Trying substitutions in a minibinder against a cyanobacterial transketolase

The target is a protein from Cyanophyceae annotated as a transketolase, and the sequence used may be just one domain of it. The site combines a short helix, several strands and their neighbouring loops. The binder is a helical protein of 63 residues.

Target sequence: MSFLTTFKTSSIILLSTFLAAPVIAHNVEISNDVAATFHITPNHNPQAGKSTQAWFALTRRGGASIPLSECNCALKVYAVPRSQTAQPVLNPPLKAINVEKYREIPGADIVFPQPGAYELEITGTAKDNSSFSPFKLTYSVNVGR

Starting binder: DDYYKDEVQAYIILFFEVPPSRKEIKNMYKRLKELEKEIPEEDEEARKLAKKLLKKIEEALSQ

The predicted pose of the binder on its target:
């Protein structure tokens, strides 16, 4: 009688001295192999009815920046609470901008129609179909009066 | 709002959560060395994290 032993890879919880990575920037999220830094003016406290600039610095595995020209990127804005079938309240066009030391990154001018909570959803695919994986990231924004 | 903090955070996340190839590790090393020059002397937390990540990258390169 033969036993076929299936070795299941058990994640051994490493009780290691490996520190939980400290967070020095809370506006950086990862989707697949793309990390995205999000900023919105002013100081993440935009006002309804006023023109606001949002931008996303995209960094792929290996540390290279992804400029807008290499991305099929789209930005959608949803009011919160958001149902599974909700439609975006805004679809701001993305444009390439230079800000801080970032060059040619996705940016958008947004006018939020009312105060409230919103989710900004950026999606993207590589124009060359290979340099990075498709990504989808959401960021919460509270819009004041 | 500090470019260097955002980039250090992005590198930490990418290095540990998305296993890089050896070529990608070499590229991250070069880019992180340049980024380290951007970190103000007075920001000890960011400098410490960048140096710690550099050591991990150097260990990965030495394998």
């Amino acid at each position: 009688m033969s036993f076929l032993t299936t070795f299941k890879t058990s994640s051994i919880i490493l009780l290691s001295t490996f520190l939980a990575a400290p967070v020095i920037a809370h506006n950086v999220e990862i989707s697949n192999d793309v990390a995205a830094t999000f900023h919105i003016t002013p100081n993440h406290n935009p006002q309804a009815g006023k023109s606001t600039q949002a931008w996303f610095a995209l960094t792929r595995r290996g540390g290279a920046s992804i400029p807008l020209s290499e991305c099929n990127c789209a930005l959608k804005v949803y009011a919160v609470p958001r149902s599974q079938t909700a439609q975006p309240v805004l679809n701001p066009p993305l444009k390439a901008i230079n800000v801080e030391k970032y060059r040619e990154i996705p940016g958008a001018d947004i006018v939020f129609p009312q105060p409230g909570a919103y989710e900004l959803e950026i999606t993207g695919t590589a124009k060359d179909n290979s340099s990075f994986s498709p990504f989808k990231l959401t960021y919460s924004v509270n819009v004041g009066r | 709002d500090d470019y260097y903090k955002d980039e250090v955070q992005a590198y930490i996340i990418l290095f540990f959560e998305v296993p890089p190839s050896r070529k990608e590790i070499k590229n991250m090393y070069k880019r992180l060395k340049e980024l380290e020059k951007e970190i103000p002397e007075e920001d000890e937390e960011a400098r410490k994290l960048a140096k710690k990540l550099l050591k991990k990258i150097e260990e990965a390169l030495s394998q």

At the start, the binder's first helix lies across target strand residues V28, I30, A35, T37 and T59, while its second helix reaches the target loop from R61 to A64. Nothing is measured in a lab: the structures and the effect assigned to each trial are all computed. Each trial alters the reference, meaning the best binder so far, and is compared with it.

Trial 1 makes Y3K and E7F in the first helix. Y3 rests against target K101 and Y102, and E7 hydrogen bonds to that same tyrosine. The pair is predicted to diminish binding sharply and is dropped. No reliable pose emerges. Phenylalanine cannot make the glutamate's hydrogen bond, and lysine may be repelled by target K101, so either could be responsible.

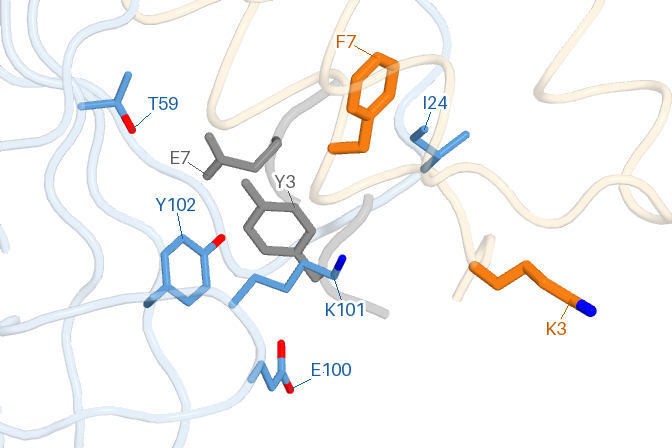
Y3K and E7F near target E100, K101 and Y102, with old side chains gray, new ones orange and target residues blue. In every panel, a dashed line is a polar contact in that particular model; only those that persist from model to model count as bonds in the text.

Trial 2 combines V18A, in the loop after the first helix, with L49M in the third helix. V18 touches target D33 and R61, and L49 touches target P22 and I24. Together they are predicted to boost binding, and the variant becomes the reference. A18 keeps only the contact with target D33, and M49 has no lasting partner. Elsewhere, binder L14 reaches target I30 and binder R31 hydrogen bonds to the backbone of target G62, while binder K5 and V8 leave target I24. The binder may settle better, though neither substitution can be credited alone.

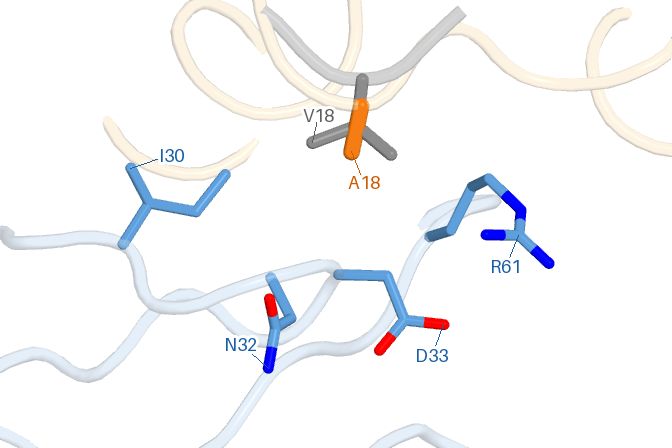
V18A with target I30, N32, D33 and R61.

Trial 3 pairs P19L with M28D. Loop residue P19 only grazes target R61, while M28, in the second helix, lies against target G62. Predicted binding diminishes greatly, so the reference stays. The model cannot place this variant with confidence. Aspartate may pay a price for shedding water against the glycine, although removing proline could also disturb the binder's loop.

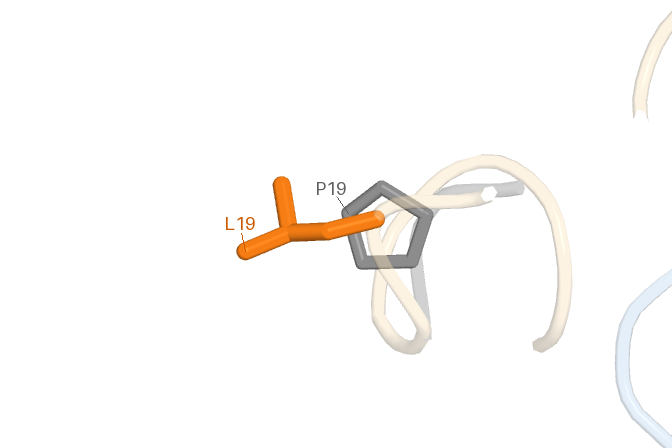
P19L, with no target residue near enough to appear.

Trial 4 tests Y3Q and A18M. In the reference, Y3 sits against target H39, W55 and E100, and A18 against target D33. This combination is predicted to diminish binding severely and is discarded. With no dependable pose, the cause is uncertain: glutamine gives up a broad ring surface, and methionine may crowd the space that alanine occupies.

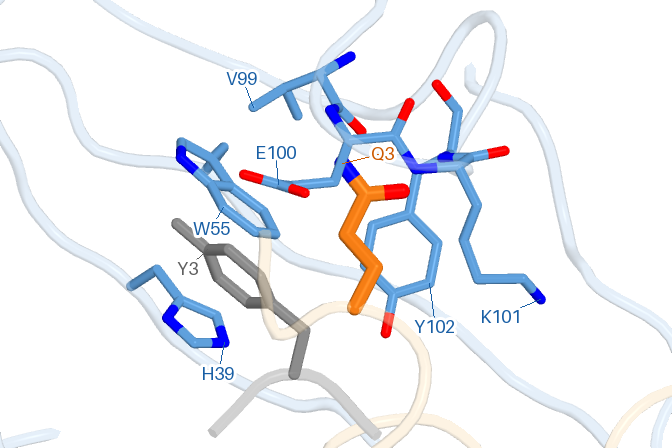
Y3Q with target H39, W55, E100, K101 and Y102.

Trial 5 changes only the proline that brushes target R61, making P19R. The substitution is predicted to boost binding and joins the reference. Arginine itself hardly contacts target R61 either. However, binder D1 regains a hydrogen bond to target H39, and binder L14 picks up target R61 while leaving I30. The effect is probably indirect, perhaps because the loop can adjust once the rigid proline is gone.

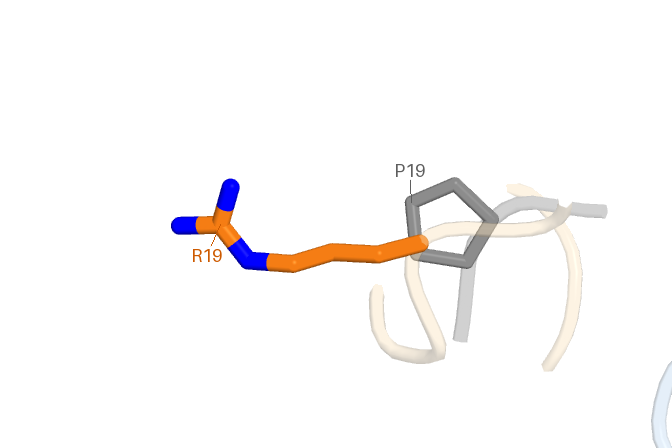
P19R, with no target residue within drawing range.

Trial 6 reverses a charge in the second helix with R31E. The arginine lies along target G63 and A64. Binding is predicted to diminish, and R31 is retained. Glutamate makes no persistent contact, and a new hydrogen bond from binder N27 to the backbone of target G62 does not compensate. The shorter side chain probably cannot cover the loop as arginine does.

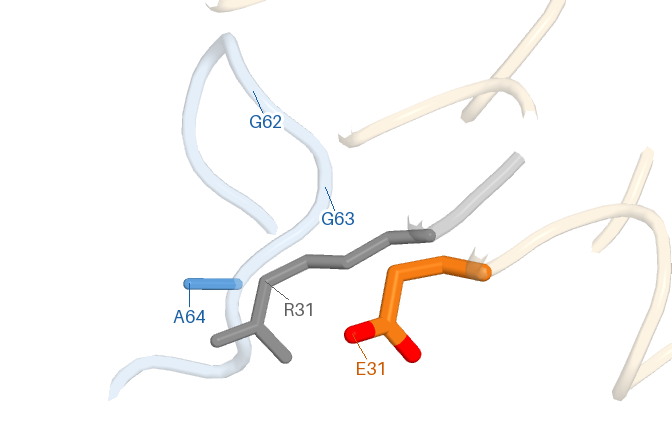
R31E beside target G62, G63 and A64.

Trial 7 is L14K, in the first helix. The leucine nestles among target V34, A35, T59, R60 and R61. The model predicts greatly diminished binding, so leucine stays. The binder adopts another pose, in which K14 has no stable partner. This single substitution suggests that the leucine anchors the interface, and that a positive charge is hard to bury beside two target arginines.

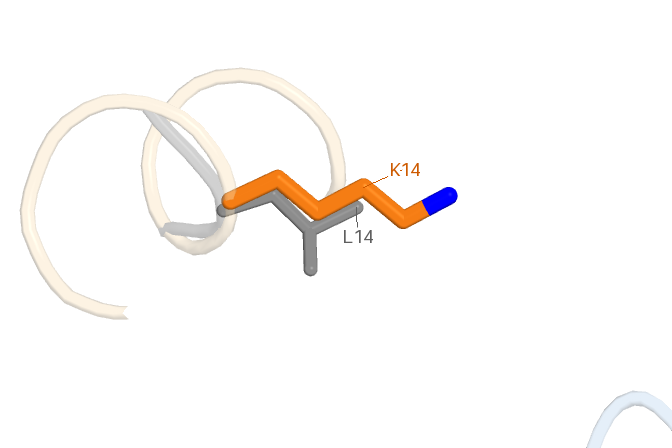
L14K, shown without target residues.

Trial 8 introduces A10K and I13E in the first helix. A10 lightly touches target V28, A35, T37 and T59, and I13 presses on target V28 and I30. The two are predicted to diminish binding heavily and are set aside. No trustworthy pose results. Both bring charge to a largely nonpolar surface, a likely cost that cannot be divided between them.

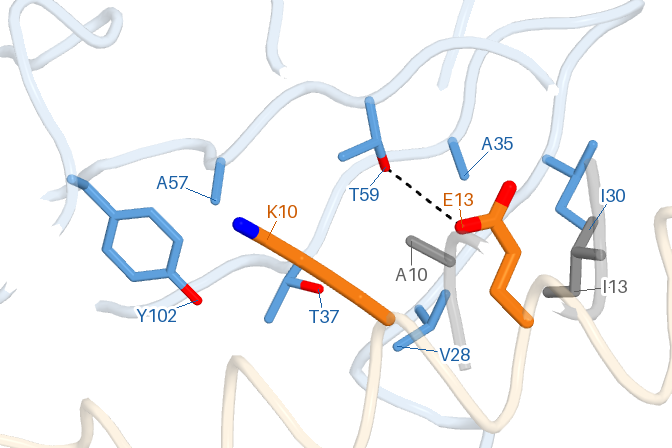
A10K and I13E with target V28, I30, A35, T37 and T59.

Trial 9 makes Y3D and I13P, replacing the tyrosine against target H39, W55 and E100 and the isoleucine against target V28 and I30. Again predicted binding diminishes steeply, and the reference stands. D3 hydrogen bonds to the backbone of target K101 but sits near the like charge of target E100. P13 touches only target I30, and binder D1 loses target H39. Repulsion and proline's tendency to break helices are both plausible causes.

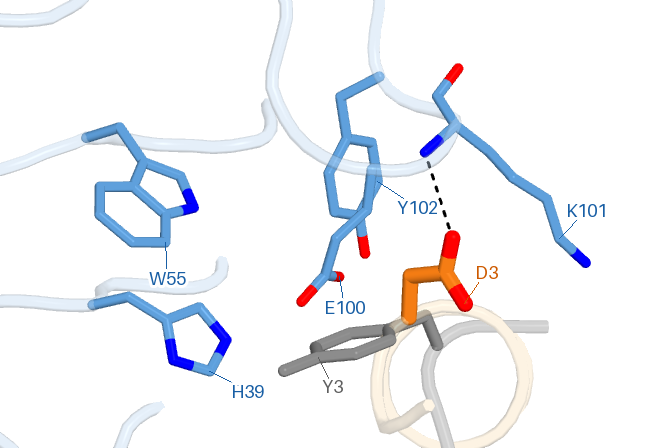
Y3D with target H39, W55, E100, K101 and Y102.

Trial 10 tries M28L, at the methionine lying on target G62. Predicted binding is essentially unchanged, and methionine is kept. Leucine covers the same glycine, with an added hydrogen bond between the two backbones. Binder E7 gains a hydrogen bond to target Y102, while binder D1 loses one to target H39. Either nonpolar side chain seems adequate here.

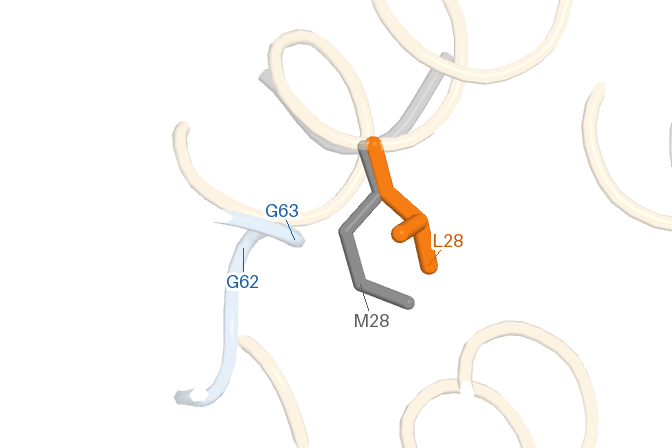
M28L next to target G62 and G63.

Trial 11 makes Y3I and I13L. The reference still has Y3 on target H39, W55 and E100, and I13 on target V28 and I30. This pair is predicted to boost binding and becomes the new reference. I3 lies against target E100, K101 and Y102, while L13 spans target V28, E29 and I30. Binder E7 also hydrogen bonds to target Y102, and binder L14 adds target D33. Reshaping these side chains while keeping them hydrophobic probably improves the fit, though their separate shares are unknown.

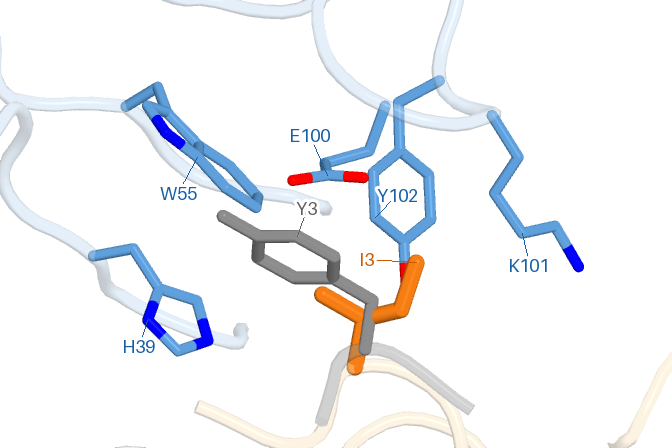
Y3I with target H39, W55, E100, K101 and Y102.

Trial 12 substitutes two residues of the second helix, with E24L and E38G. E24 rests on target R61 and G62 and forms a salt bridge with the arginine, while E38 forms one with target K101. A large drop in binding is predicted, and both glutamates stay. The pose shifts, neither replacement holds a contact, and binder E7 loses its hydrogen bond to target Y102. The salt bridges may help orient the binder, although glycine could also loosen the helix.

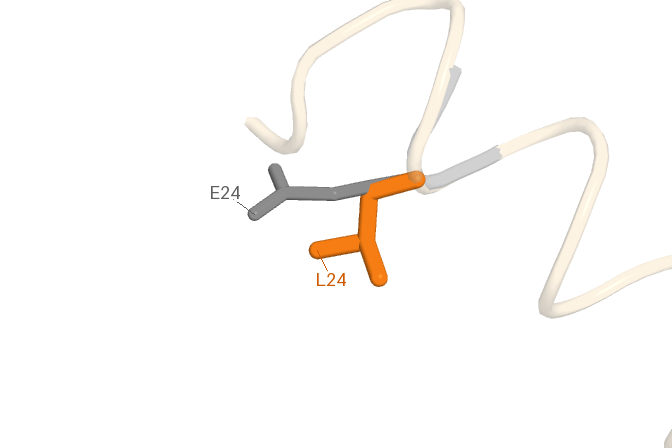
E24L, shown without target residues.

Trial 13 is A10F alone, at the alanine that skims target V28, A35 and T59. It is predicted to diminish binding drastically and is not kept. The model finds no convincing pose. Since phenylalanine is nonpolar, size is the likely problem, which also fits the earlier lysine here. Light contact need not mean spare room.

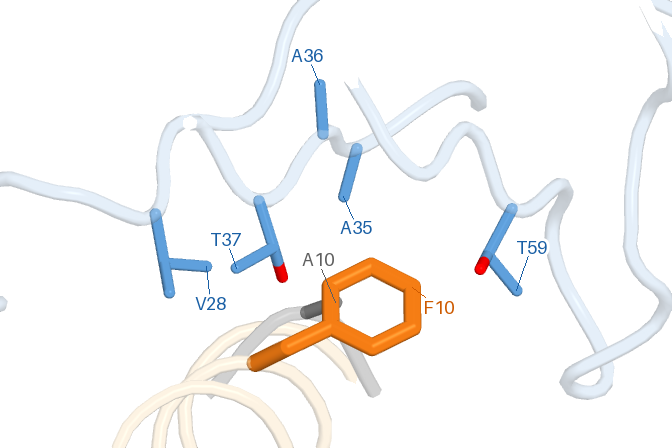
A10F with target V28, A35, A36, T37 and T59.

Trial 14 joins L14Q to R31K. L14 contacts target D33, V34, A35, T59, R60 and R61, and R31 contacts target G63 and A64. Binding is expected to diminish greatly, leaving the reference in place. The binder docks differently, with neither new residue steadily engaged. Polar glutamine probably suits the leucine's niche poorly, but the lysine may contribute too.

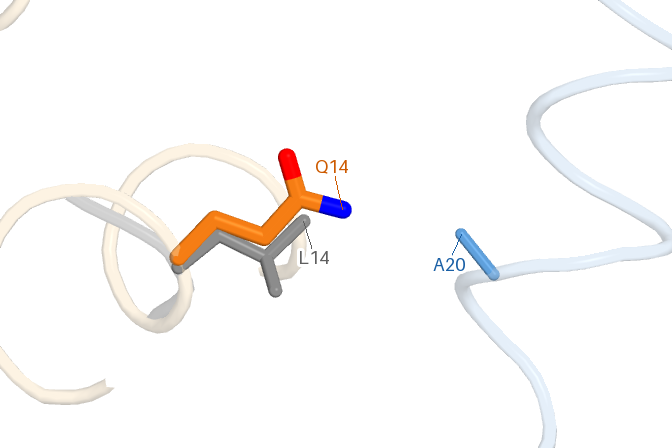
L14Q with target A20.

Trial 15 makes L14Y, at the same leucine between target A35 and R60, together with R19Q, at the arginine that just reaches target R61. The pair is predicted to diminish binding strongly and is dropped. Y14 keeps much of the leucine's neighbourhood and hydrogen bonds to target T59 and the backbone of R60, while Q19 has no regular contact. Yet the pose shifts, and binder Y11 and A18 lose hydrogen bonds to target G63 and R61, respectively. The larger ring may displace the binder, though R19Q is not tested alone.

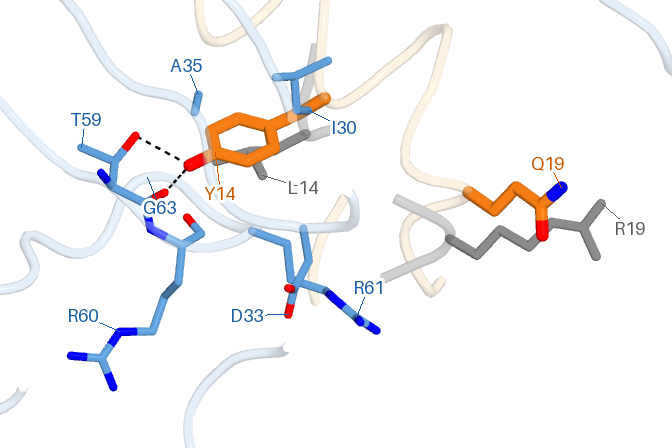
L14Y and R19Q with target I30, A35, T59, R60 and R61.

Trial 16 tests E17F near the end of the first helix, where the glutamate leans on target I30. The prediction shows no appreciable change in binding, so E17 remains. Phenylalanine makes only glancing contact with target I30, which suggests that the ring finds little surface to bury.

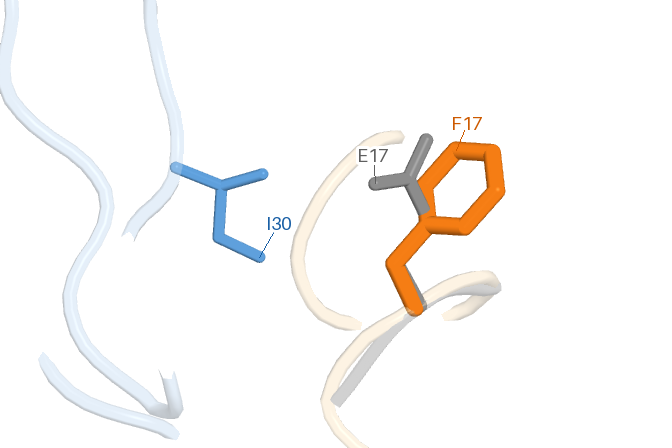
E17F beside target I30.

The best design is the reference from trial 11, carrying Y3I, I13L, V18A, P19R and L49M. It is predicted to bind far better than the starting binder, with a confidently modelled interface.

Final binder: DDIYKDEVQAYILLFFEARPSRKEIKNMYKRLKELEKEIPEEDEEARKMAKKLLKKIEEALSQ

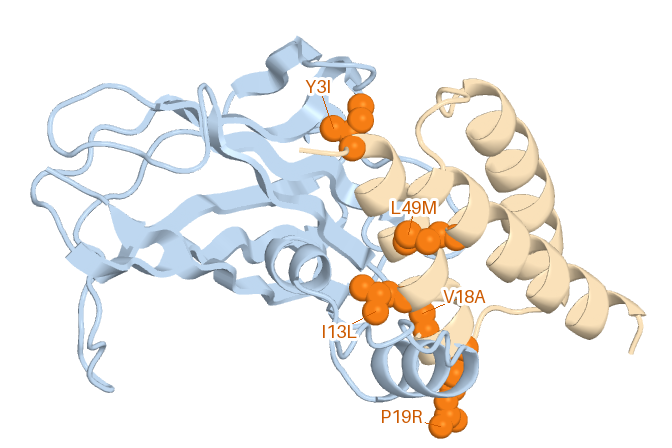
The final complex, with the target pale blue, the binder pale orange and the side chains that differ from the start as orange spheres.

For this target, the predictions favor a first helix with closely fitted nonpolar side chains: a small alanine at binder position 10, leucine at 13 over target V28 and I30, and leucine at 14 between target A35 and the stretch from T59 to R61. At binder position 3 they favor a hydrophobic residue such as isoleucine against target E100 to Y102. In the binder's loop, alanine at 18 and arginine at 19 accompany gains, probably indirectly.

Around this core, the predictions favor methionine or leucine at binder position 28 and arginine at 31, covering target G62 to A64. They also support keeping the glutamates at 7, 24 and 38, which pair with target Y102, R61 and K101 respectively, although these are only tested in combinations. They disfavor bulk at binder position 10, charge at 14 and glutamate at 31. With less certainty, they argue against strongly polar or charged residues at 3, 13 and 28, glutamine or tyrosine at 14, and proline within the first helix.